The target was the CRAL-TRIO domain of the phosphatidylinositol transfer protein SFH5 from Ajellomyces capsulatus. Its binding site was a largely hydrophobic surface, made up of a helix rich in aromatic and aliphatic side chains, nearby strands, and a loop leading into a lysine-bearing helix.

Target sequence: ATYSSSKFQGLGYVANYKDQNQGKVVFTWNIYGSVKDANRTFGDVDEFIKWRVALMEMAVKDLKLSEATSVIDYSGEDPYQMIQVHDYQNVSFLRLNPTIKSATKQTIDVFSTAYPELLKEKFFVNVPALMGWVFTALKVFLSKNTIRKFHPITNGVNLAREFSFADELPKSYGGKADELA

Starting minibinder, 67 residues: SFEDMSPAEKHRVMLKQVFKVVRVEYKASIRRKYGEGVVSEARLEAMFLEMFARNYNTILNIMDIFQ

This is the structural model for those sequences.
């Protein structure tokens, strides 16, 4: 990321994975449990947004670089994919801190506003069952395309089985790889 | 229709739907935990209302994420 400030250390990662059929899939990981002081990390909204945009720009660059070197392989029905993961392990989800709520909403808003043309699947992992129940209720008001983009997963170890490249994901998410560092 | 509603009307309609679905899902989770028929329907309703009230702000915050 453009900013490498210690206040964002461990919060975000860009990782590339290879899908057997579609090629490169780029993940942005948002690890809220790594935040030690929410006011320090999220308190300066402008600085946080700049950092988050820089993270997204890295992911977009990785996708475009892959496309440039493999144009023929990716010109079919399955365009390149960008996946966003929000991990709430060790966070008192939505109960303790309006600052984390605001950061989550701003992250979603920035991605939706700046990159609306990308098909983005969003996974919310290590979240309470209540989140899944609320999502179930709201589905009746959402388009099919919107419903497809949001995935609450209570236990983060169930994330990897959503992907053909499951083994490449970290063990804490159900894969076989080392943890994000 | 829903699309034509004001933001306040949309919120009210969505919250009513959330109340309805969470009521069903929560009671089902209690029945799975303790066994069918162990907790009376009157008691399940009381437990649901307490849980919903206690978690009301959390529920609103979750609703905001999906909008």
């Amino acid at each position: 990321a453009t900013y490498s400030s210690s206040k964002f250390q461990g919060l975000g990662y860009v990782a590339n994975y290879k899908d057997q059929n579609q090629g490169k899939v780029v993940f942005t990981w948002n690890i809220y449990g790594s935040v030690k002081d929410a006011n320090r990390t999220f308190g300066d909204v402008d600085e946080f947004i700049k950092w988050r945009v820089a993270l997204m720009e890295m992911a977009v660059k990785d996708l475009k670089l892959s496309e440039a070197t493999s144009v023929i392989d990716y010109s079919g029905e399955d365009p390149y994919q960008m996946i966003q993961v929000h991990d709430y392990q060790n966070v008192s989800f939505l109960r303790l801190n309006p600052t984390i709520k605001s950061a989550t909403k701003q992250t979603i808003d920035v991605f939706s506003t700046a990159y609306p043309e990308l098909l983005k699947e969003k996974f919310f992992v290590n979240v309470p069952a209540l989140m899944g129940w609320v999502f179930t209720a709201l589905k009746v008001f959402l388009s099919k395309n919107t419903i497809r983009k949001f995935h609450p997963i209570t236990n983060g170890v169930n994330l990897a089985r959503e992907f053909s490249f499951a083994d490449e994901l970290p063990k804490s998410y159900g894969g076989k790889a080392d943890e994000l560092a | 229709s829903f699309e034509d509603m004001s933001p306040a009307e949309k919120h009210r309609v969505m919250l009513k739907q959330v109340f309805k679905v969470v009521r069903v899902e929560y009671k089902a989770s209690i029945r799975r935990k303790y066994g069918e028929g162990v907790v009376s329907e009157a008691r399940l309703e009381a437990m649901f209302l307490e849980m919903f009230a206690r978690n009301y702000n959390t529920i609103l915050n979750i609703m905001d994420i999906f909008q």

Nothing was measured in the laboratory; all structures and outcomes here were computed.

The binder used two helices. On the first, Met14, Gln17 and Val18 covered the target's Ala137, Leu138 and Phe141, while Val22, Glu25, Tyr26 and Ser29 surrounded its Trp133. On the second, Ile62, Ile65 and Phe66 gathered around the target's Met131, and Asn61 and Asp64 made polar contacts with its Lys101. In what follows, residue numbers up to 67 refer to the binder and higher ones to the target.

Round 1 changed histidine 11 to glutamate, tyrosine 34 to arginine and asparagine 57 to aspartate. Predicted binding was essentially unchanged. Positions 11 and 34 lay outside the interface, and Asp57 only grazed the target's loop at Leu94 to Leu96. Thr58 gained hydrogen bonds to that loop's backbone, with no evident benefit.

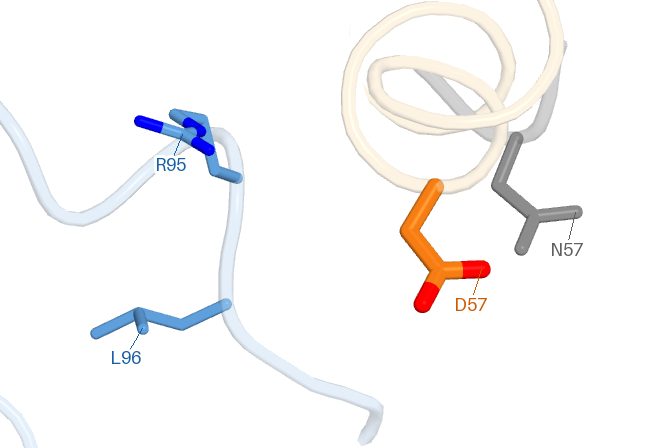
Asparagine 57 (gray) to aspartate (orange), with the target's Arg95 and Leu96 in blue. Dashes in these pictures mark polar contacts in a single prediction; a bond that most other predictions lack is treated as absent in the text.

In round 2, changing glutamate 25 to asparagine, arginine 54 to glutamate and threonine 58 to serine was neither favored nor disfavored by the calculation. Asn25 still lay against Trp133, suggesting that this contact needed no charge. Ser58 settled against Phe93, while Ile62 and Ile65 lost some hydrophobic contacts.

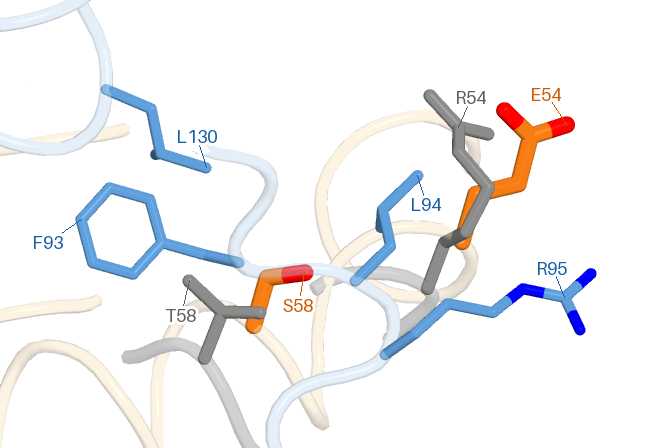
Threonine 58 to serine and arginine 54 to glutamate, with target Phe93, Leu94, Arg95 and Leu130.

Round 3 combined phenylalanine 2 to leucine, asparagine 61 to threonine, methionine 63 to leucine and aspartate 64 to lysine. Predicted affinity decreased. Thr61 lacked asparagine's hydrogen bonds to Lys101 and the Leu94 backbone, and the charge reversal at 64 removed the salt bridge to Lys101. Leu63 also scarcely reached Leu138. Any of these losses may have contributed.

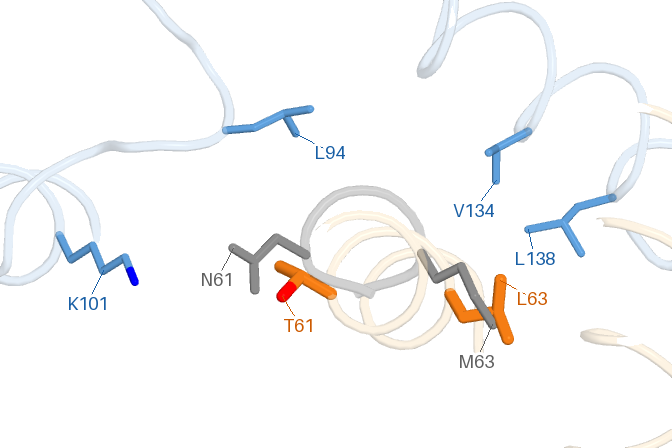
Asparagine 61 to threonine and methionine 63 to leucine, with target Leu94, Lys101, Val134 and Leu138.

Round 4, tyrosine 26 to tryptophan with phenylalanine 66 to tryptophan, left predicted affinity about level. Trp26 stayed on Trp133. Trp66 gave up Met131 but reached Lys139 and Leu142, so the larger ring seemed to trade one contact for others.

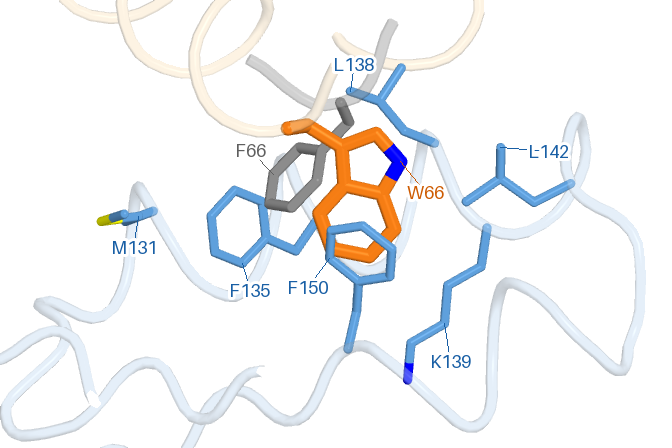
Phenylalanine 66 to tryptophan, with target Met131, Phe135, Leu138, Lys139, Leu142 and Phe150.

Round 5 changed glutamine 17 to glutamate, glutamate 25 to leucine, tyrosine 56 to lysine and threonine 58 to serine. The result was a comparable predicted binder. Glu17 and Leu25 kept their predecessors' partners. Ser58 formed hydrogen bonds to the backbone of Leu94 and Arg95, perhaps offset by lost packing elsewhere, including that of Phe66 against Phe150.

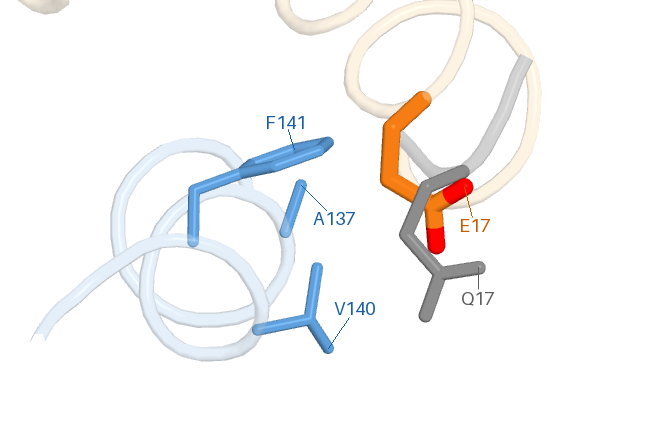
Glutamine 17 to glutamate, with target Ala137, Val140 and Phe141.

In round 6, methionine 14 to isoleucine, isoleucine 62 to arginine and aspartate 64 to glutamate were together predicted to destabilize the complex. Glu64 preserved the salt bridge, but Ile14 lost Leu138, and Arg62 lost Phe93 and Leu130. Placing a charge among hydrophobic side chains was a plausible cost, though it was not tested alone.

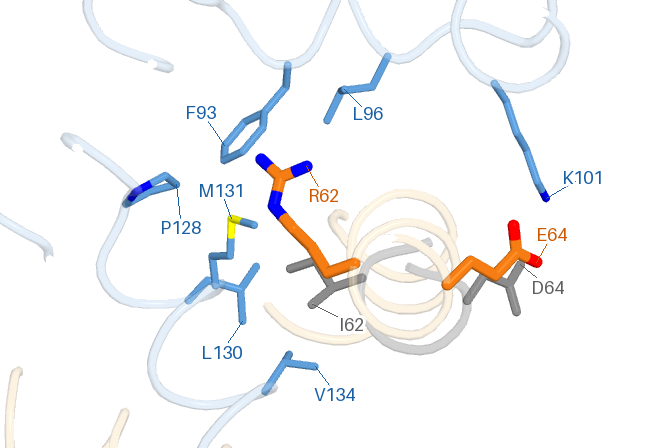
Isoleucine 62 to arginine and aspartate 64 to glutamate, with target Phe93, Lys101, Leu130, Met131 and Val134.

Round 7 brought glutamine 17 to histidine, phenylalanine 19 to arginine and tyrosine 26 to phenylalanine. Predicted binding hardly moved. His17 held Ala137 and Phe141 but not Val140, and position 19 made no lasting contact. Phe26 remained against Trp133, suggesting that the tyrosine hydroxyl was dispensable.

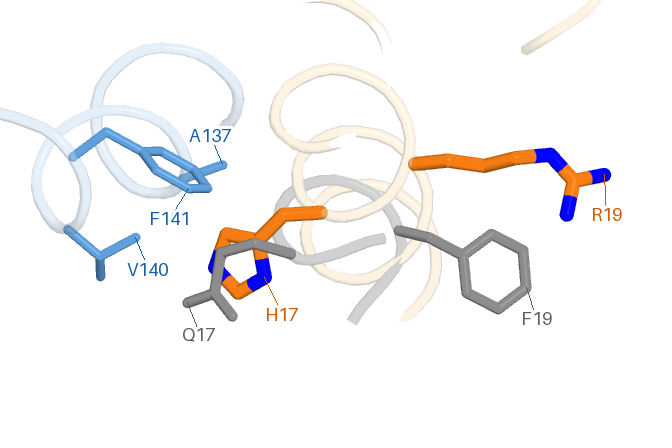
Glutamine 17 to histidine and phenylalanine 19 to arginine, with target Ala137, Val140 and Phe141.

Round 8 changed methionine 14 to phenylalanine, threonine 58 to glutamate, methionine 63 to isoleucine and aspartate 64 to arginine, giving a poorer predicted binder. Phe14 kept methionine's partners and Glu58 paired with Arg95, but Ile63 only brushed Leu138 and Arg64 lost the bridge to Lys101. As in round 3, looser packing at 63 coincided with a positive charge at 64, so their effects could not be separated.

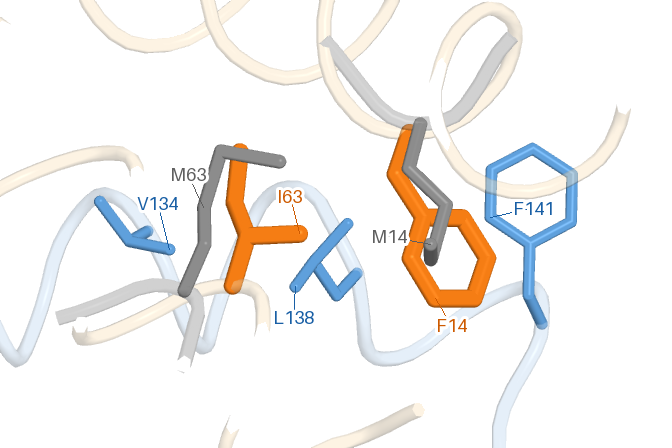
Methionine 14 to phenylalanine and methionine 63 to isoleucine, with target Val134, Leu138 and Phe141.

With phenylalanine 2 to tyrosine and valine 18 to isoleucine in round 9, predicted affinity stayed much the same. Tyr2 still met Phe141, and Ile18 still touched Val134, Ala137 and Leu138. Both sites apparently accepted a little more bulk without rewarding it.

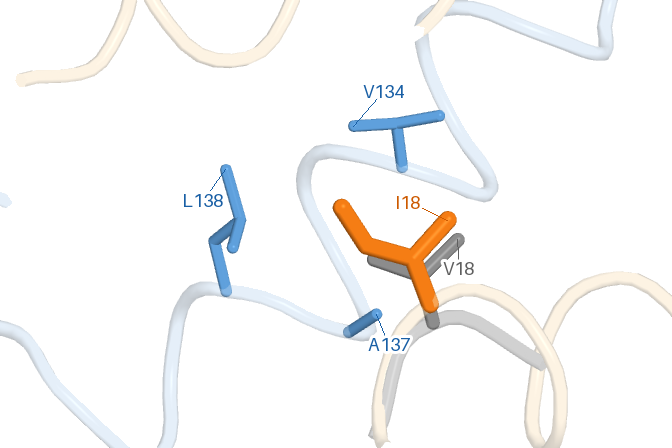
Valine 18 to isoleucine, with target Val134, Ala137 and Leu138.

Round 10 changed glutamine 17 to histidine, glutamate 25 to methionine and phenylalanine 52 to tryptophan. The calculation showed no clear preference, and the starting design remained the running best. His17 again let go of Val140, Met25 rested on Trp133, and Trp52 did not engage the target.

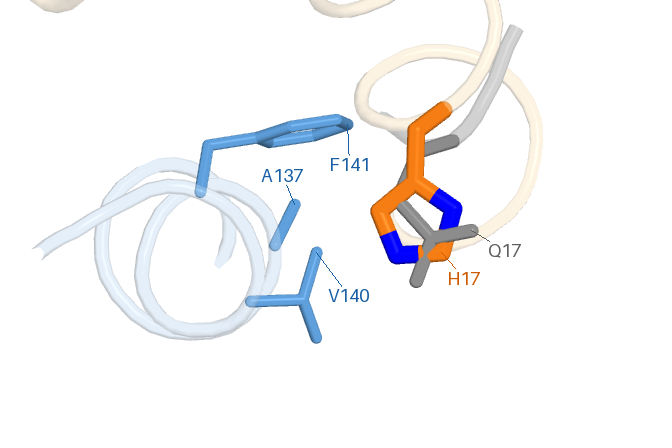
Glutamine 17 to histidine, with target Ala137, Val140 and Phe141.

Round 11 paired glutamate 25 to aspartate with threonine 58 to serine. Predicted binding improved slightly, and both changes entered the running best. Asp25 kept the Trp133 contact. Where threonine had only skimmed the target, Ser58 sat against Phe93 and hydrogen-bonded to the Leu94 backbone. That closer fit may have helped, but the same serine had brought no net gain alongside other changes in rounds 2 and 5.

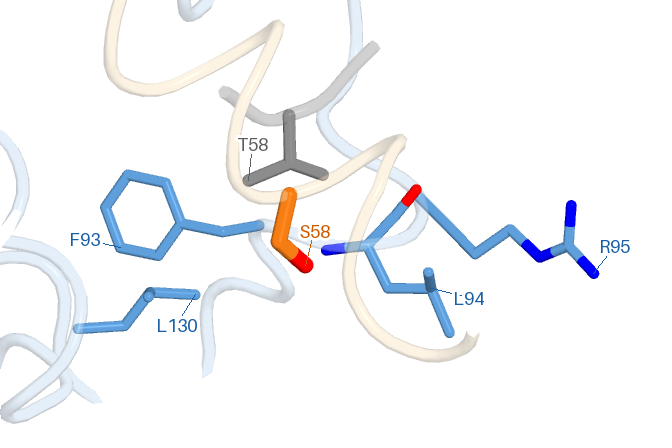
Threonine 58 to serine, with target Phe93, Leu94, Arg95 and Leu130.

Round 12 changed serine 29 to glutamate, arginine 54 to lysine and asparagine 61 to phenylalanine. Predicted affinity increased, and all three were carried forward. In the previous running best, Asn61 had touched Leu96 and hydrogen-bonded to Lys101 and the Phe93 backbone. Phe61 instead nestled among Phe93, Leu96, Lys101 and Thr104, while Lys54 closed on Leu94 and Glu29 stayed on Trp133. The added nonpolar packing probably outweighed the loss of both the Asp64 salt bridge and the bond from Ser58 to Leu94, although no single change was isolated.

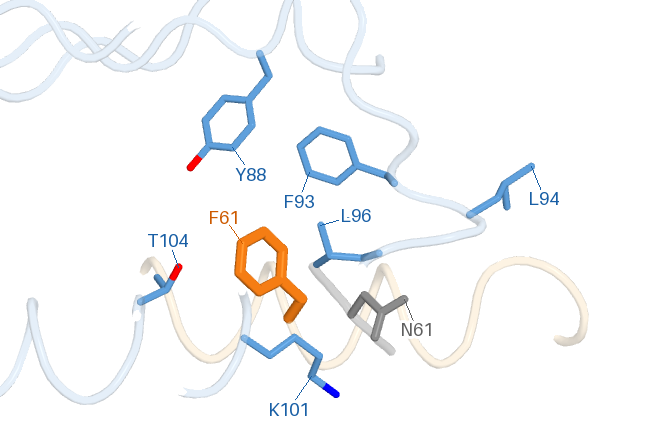
Asparagine 61 to phenylalanine, with target Phe93, Leu94, Leu96, Lys101 and Thr104.

In round 13, arginine 12 to lysine, methionine 14 to glutamine and tyrosine 26 to phenylalanine left predicted binding about the same, and none was kept. Position 12 lay away from the target, and Phe26 retained Trp133. Gln14, unbranched like methionine, still reached Leu138 and Phe141 despite its polar tip.

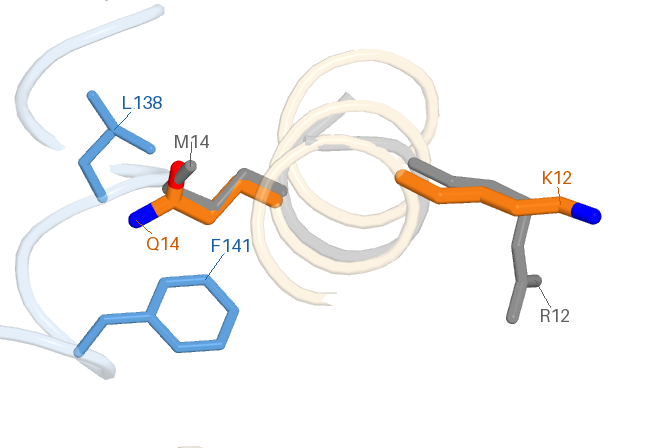
Methionine 14 to glutamine and arginine 12 to lysine, with target Leu138 and Phe141.

Round 14 changed glutamine 17 to lysine, tyrosine 26 to phenylalanine, glutamate 29 to alanine and arginine 32 to lysine. The calculation disfavored this set. None of these positions changed partners, so their contacts did not explain the result. Elsewhere, Ser58 shifted from Phe93 to Leu94, and the binder's Lys54 came near the target's Arg95, a possible source of repulsion.

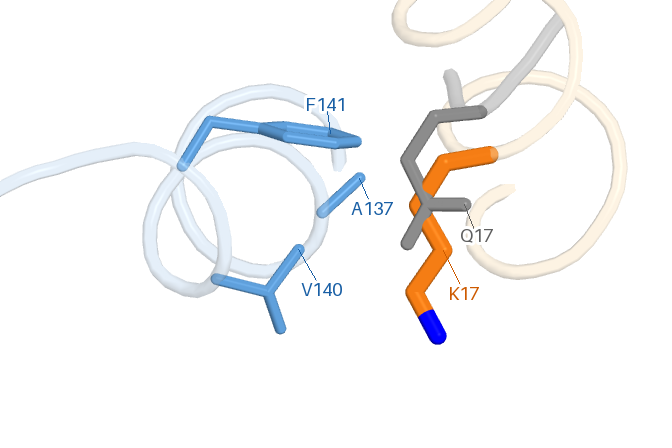
Glutamine 17 to lysine, with target Ala137, Val140 and Phe141.

Round 15 combined alanine 8 to lysine, methionine 14 to glutamine, tyrosine 26 to phenylalanine and methionine 51 to phenylalanine. This was a slightly better predicted binder and became the running best. Met51 had made no lasting contact, whereas Phe51 reached Leu130 and Trp133, hydrophobic partners well suited to a ring. Because Lys8 stayed off the target and the changes at 14 and 26 had appeared neutral in round 13, Phe51 was the likeliest contributor.

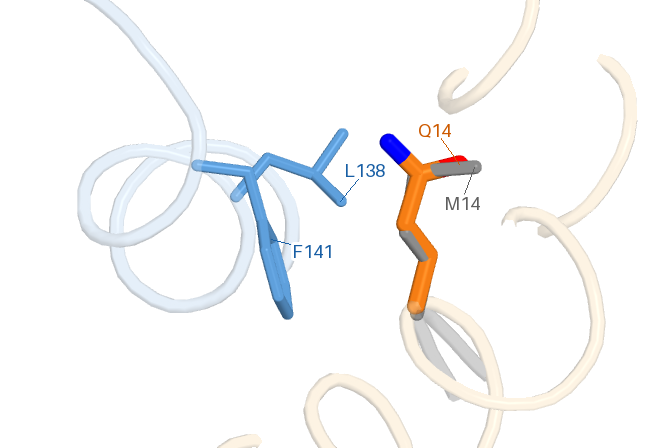
Methionine 14 to glutamine, with target Leu138 and Phe141.

Round 16 changed glutamine 17 to glutamate, valine 22 to isoleucine, aspartate 25 to leucine and glutamate 29 to aspartate. Predicted affinity was little altered, and the running best stood. Leu25 added a contact with Thr136 while Ile22 lost Leu130, possibly an even exchange. Positions 17 and 29 kept their partners.

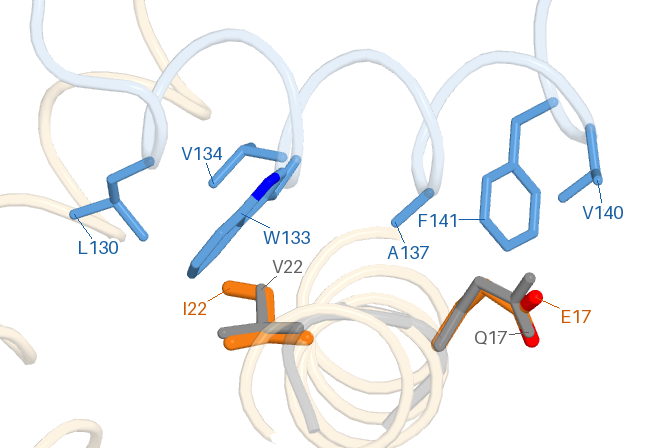
Glutamine 17 to glutamate and valine 22 to isoleucine, with target Leu130, Trp133, Ala137, Val140 and Phe141.

The best design overall came from round 15 and carried Lys8, Gln14, Asp25, Phe26, Glu29, Phe51, Lys54, Ser58 and Phe61. It was a far better predicted binder than the start, with a confidently modelled interface.

Final sequence: SFEDMSPKEKHRVQLKQVFKVVRVDFKAEIRRKYGEGVVSEARLEAMFLEFFAKNYNSILFIMDIFQ

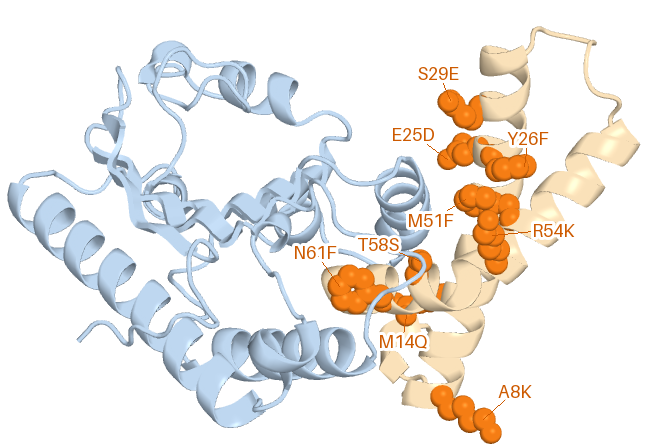
The final complex, with the target pale blue, the binder pale orange and the side chains that differ from the start as orange spheres.

Against this target, the predictions favored broad hydrophobic coverage. On the binder's first helix, that meant aliphatic side chains at 18, 21 and 22, an aromatic ring at 26 against the target's Trp133, and methionine or glutamine at 14 against its Leu138 and Phe141. Position 25 accepted polar and nonpolar residues alike. On the second helix, the favored designs kept Ile62, Met63, Ile65 and Phe66. They added phenylalanine at 51 beside the target's Leu130 and Trp133, and covered its Phe93 to Leu96 loop with lysine at 54, a small hydrogen-bonding serine at 58 and phenylalanine at 61.

The predictions disfavored sets of changes that put arginine at 62, replaced Met63 while making 64 positive, or combined lysine at 17 with alanine at 29, though none of these was tested alone. Polar contacts with the target's Lys101 appeared expendable when nonpolar packing took their place, and extra hydrogen bonds to its loop did not reliably increase predicted affinity.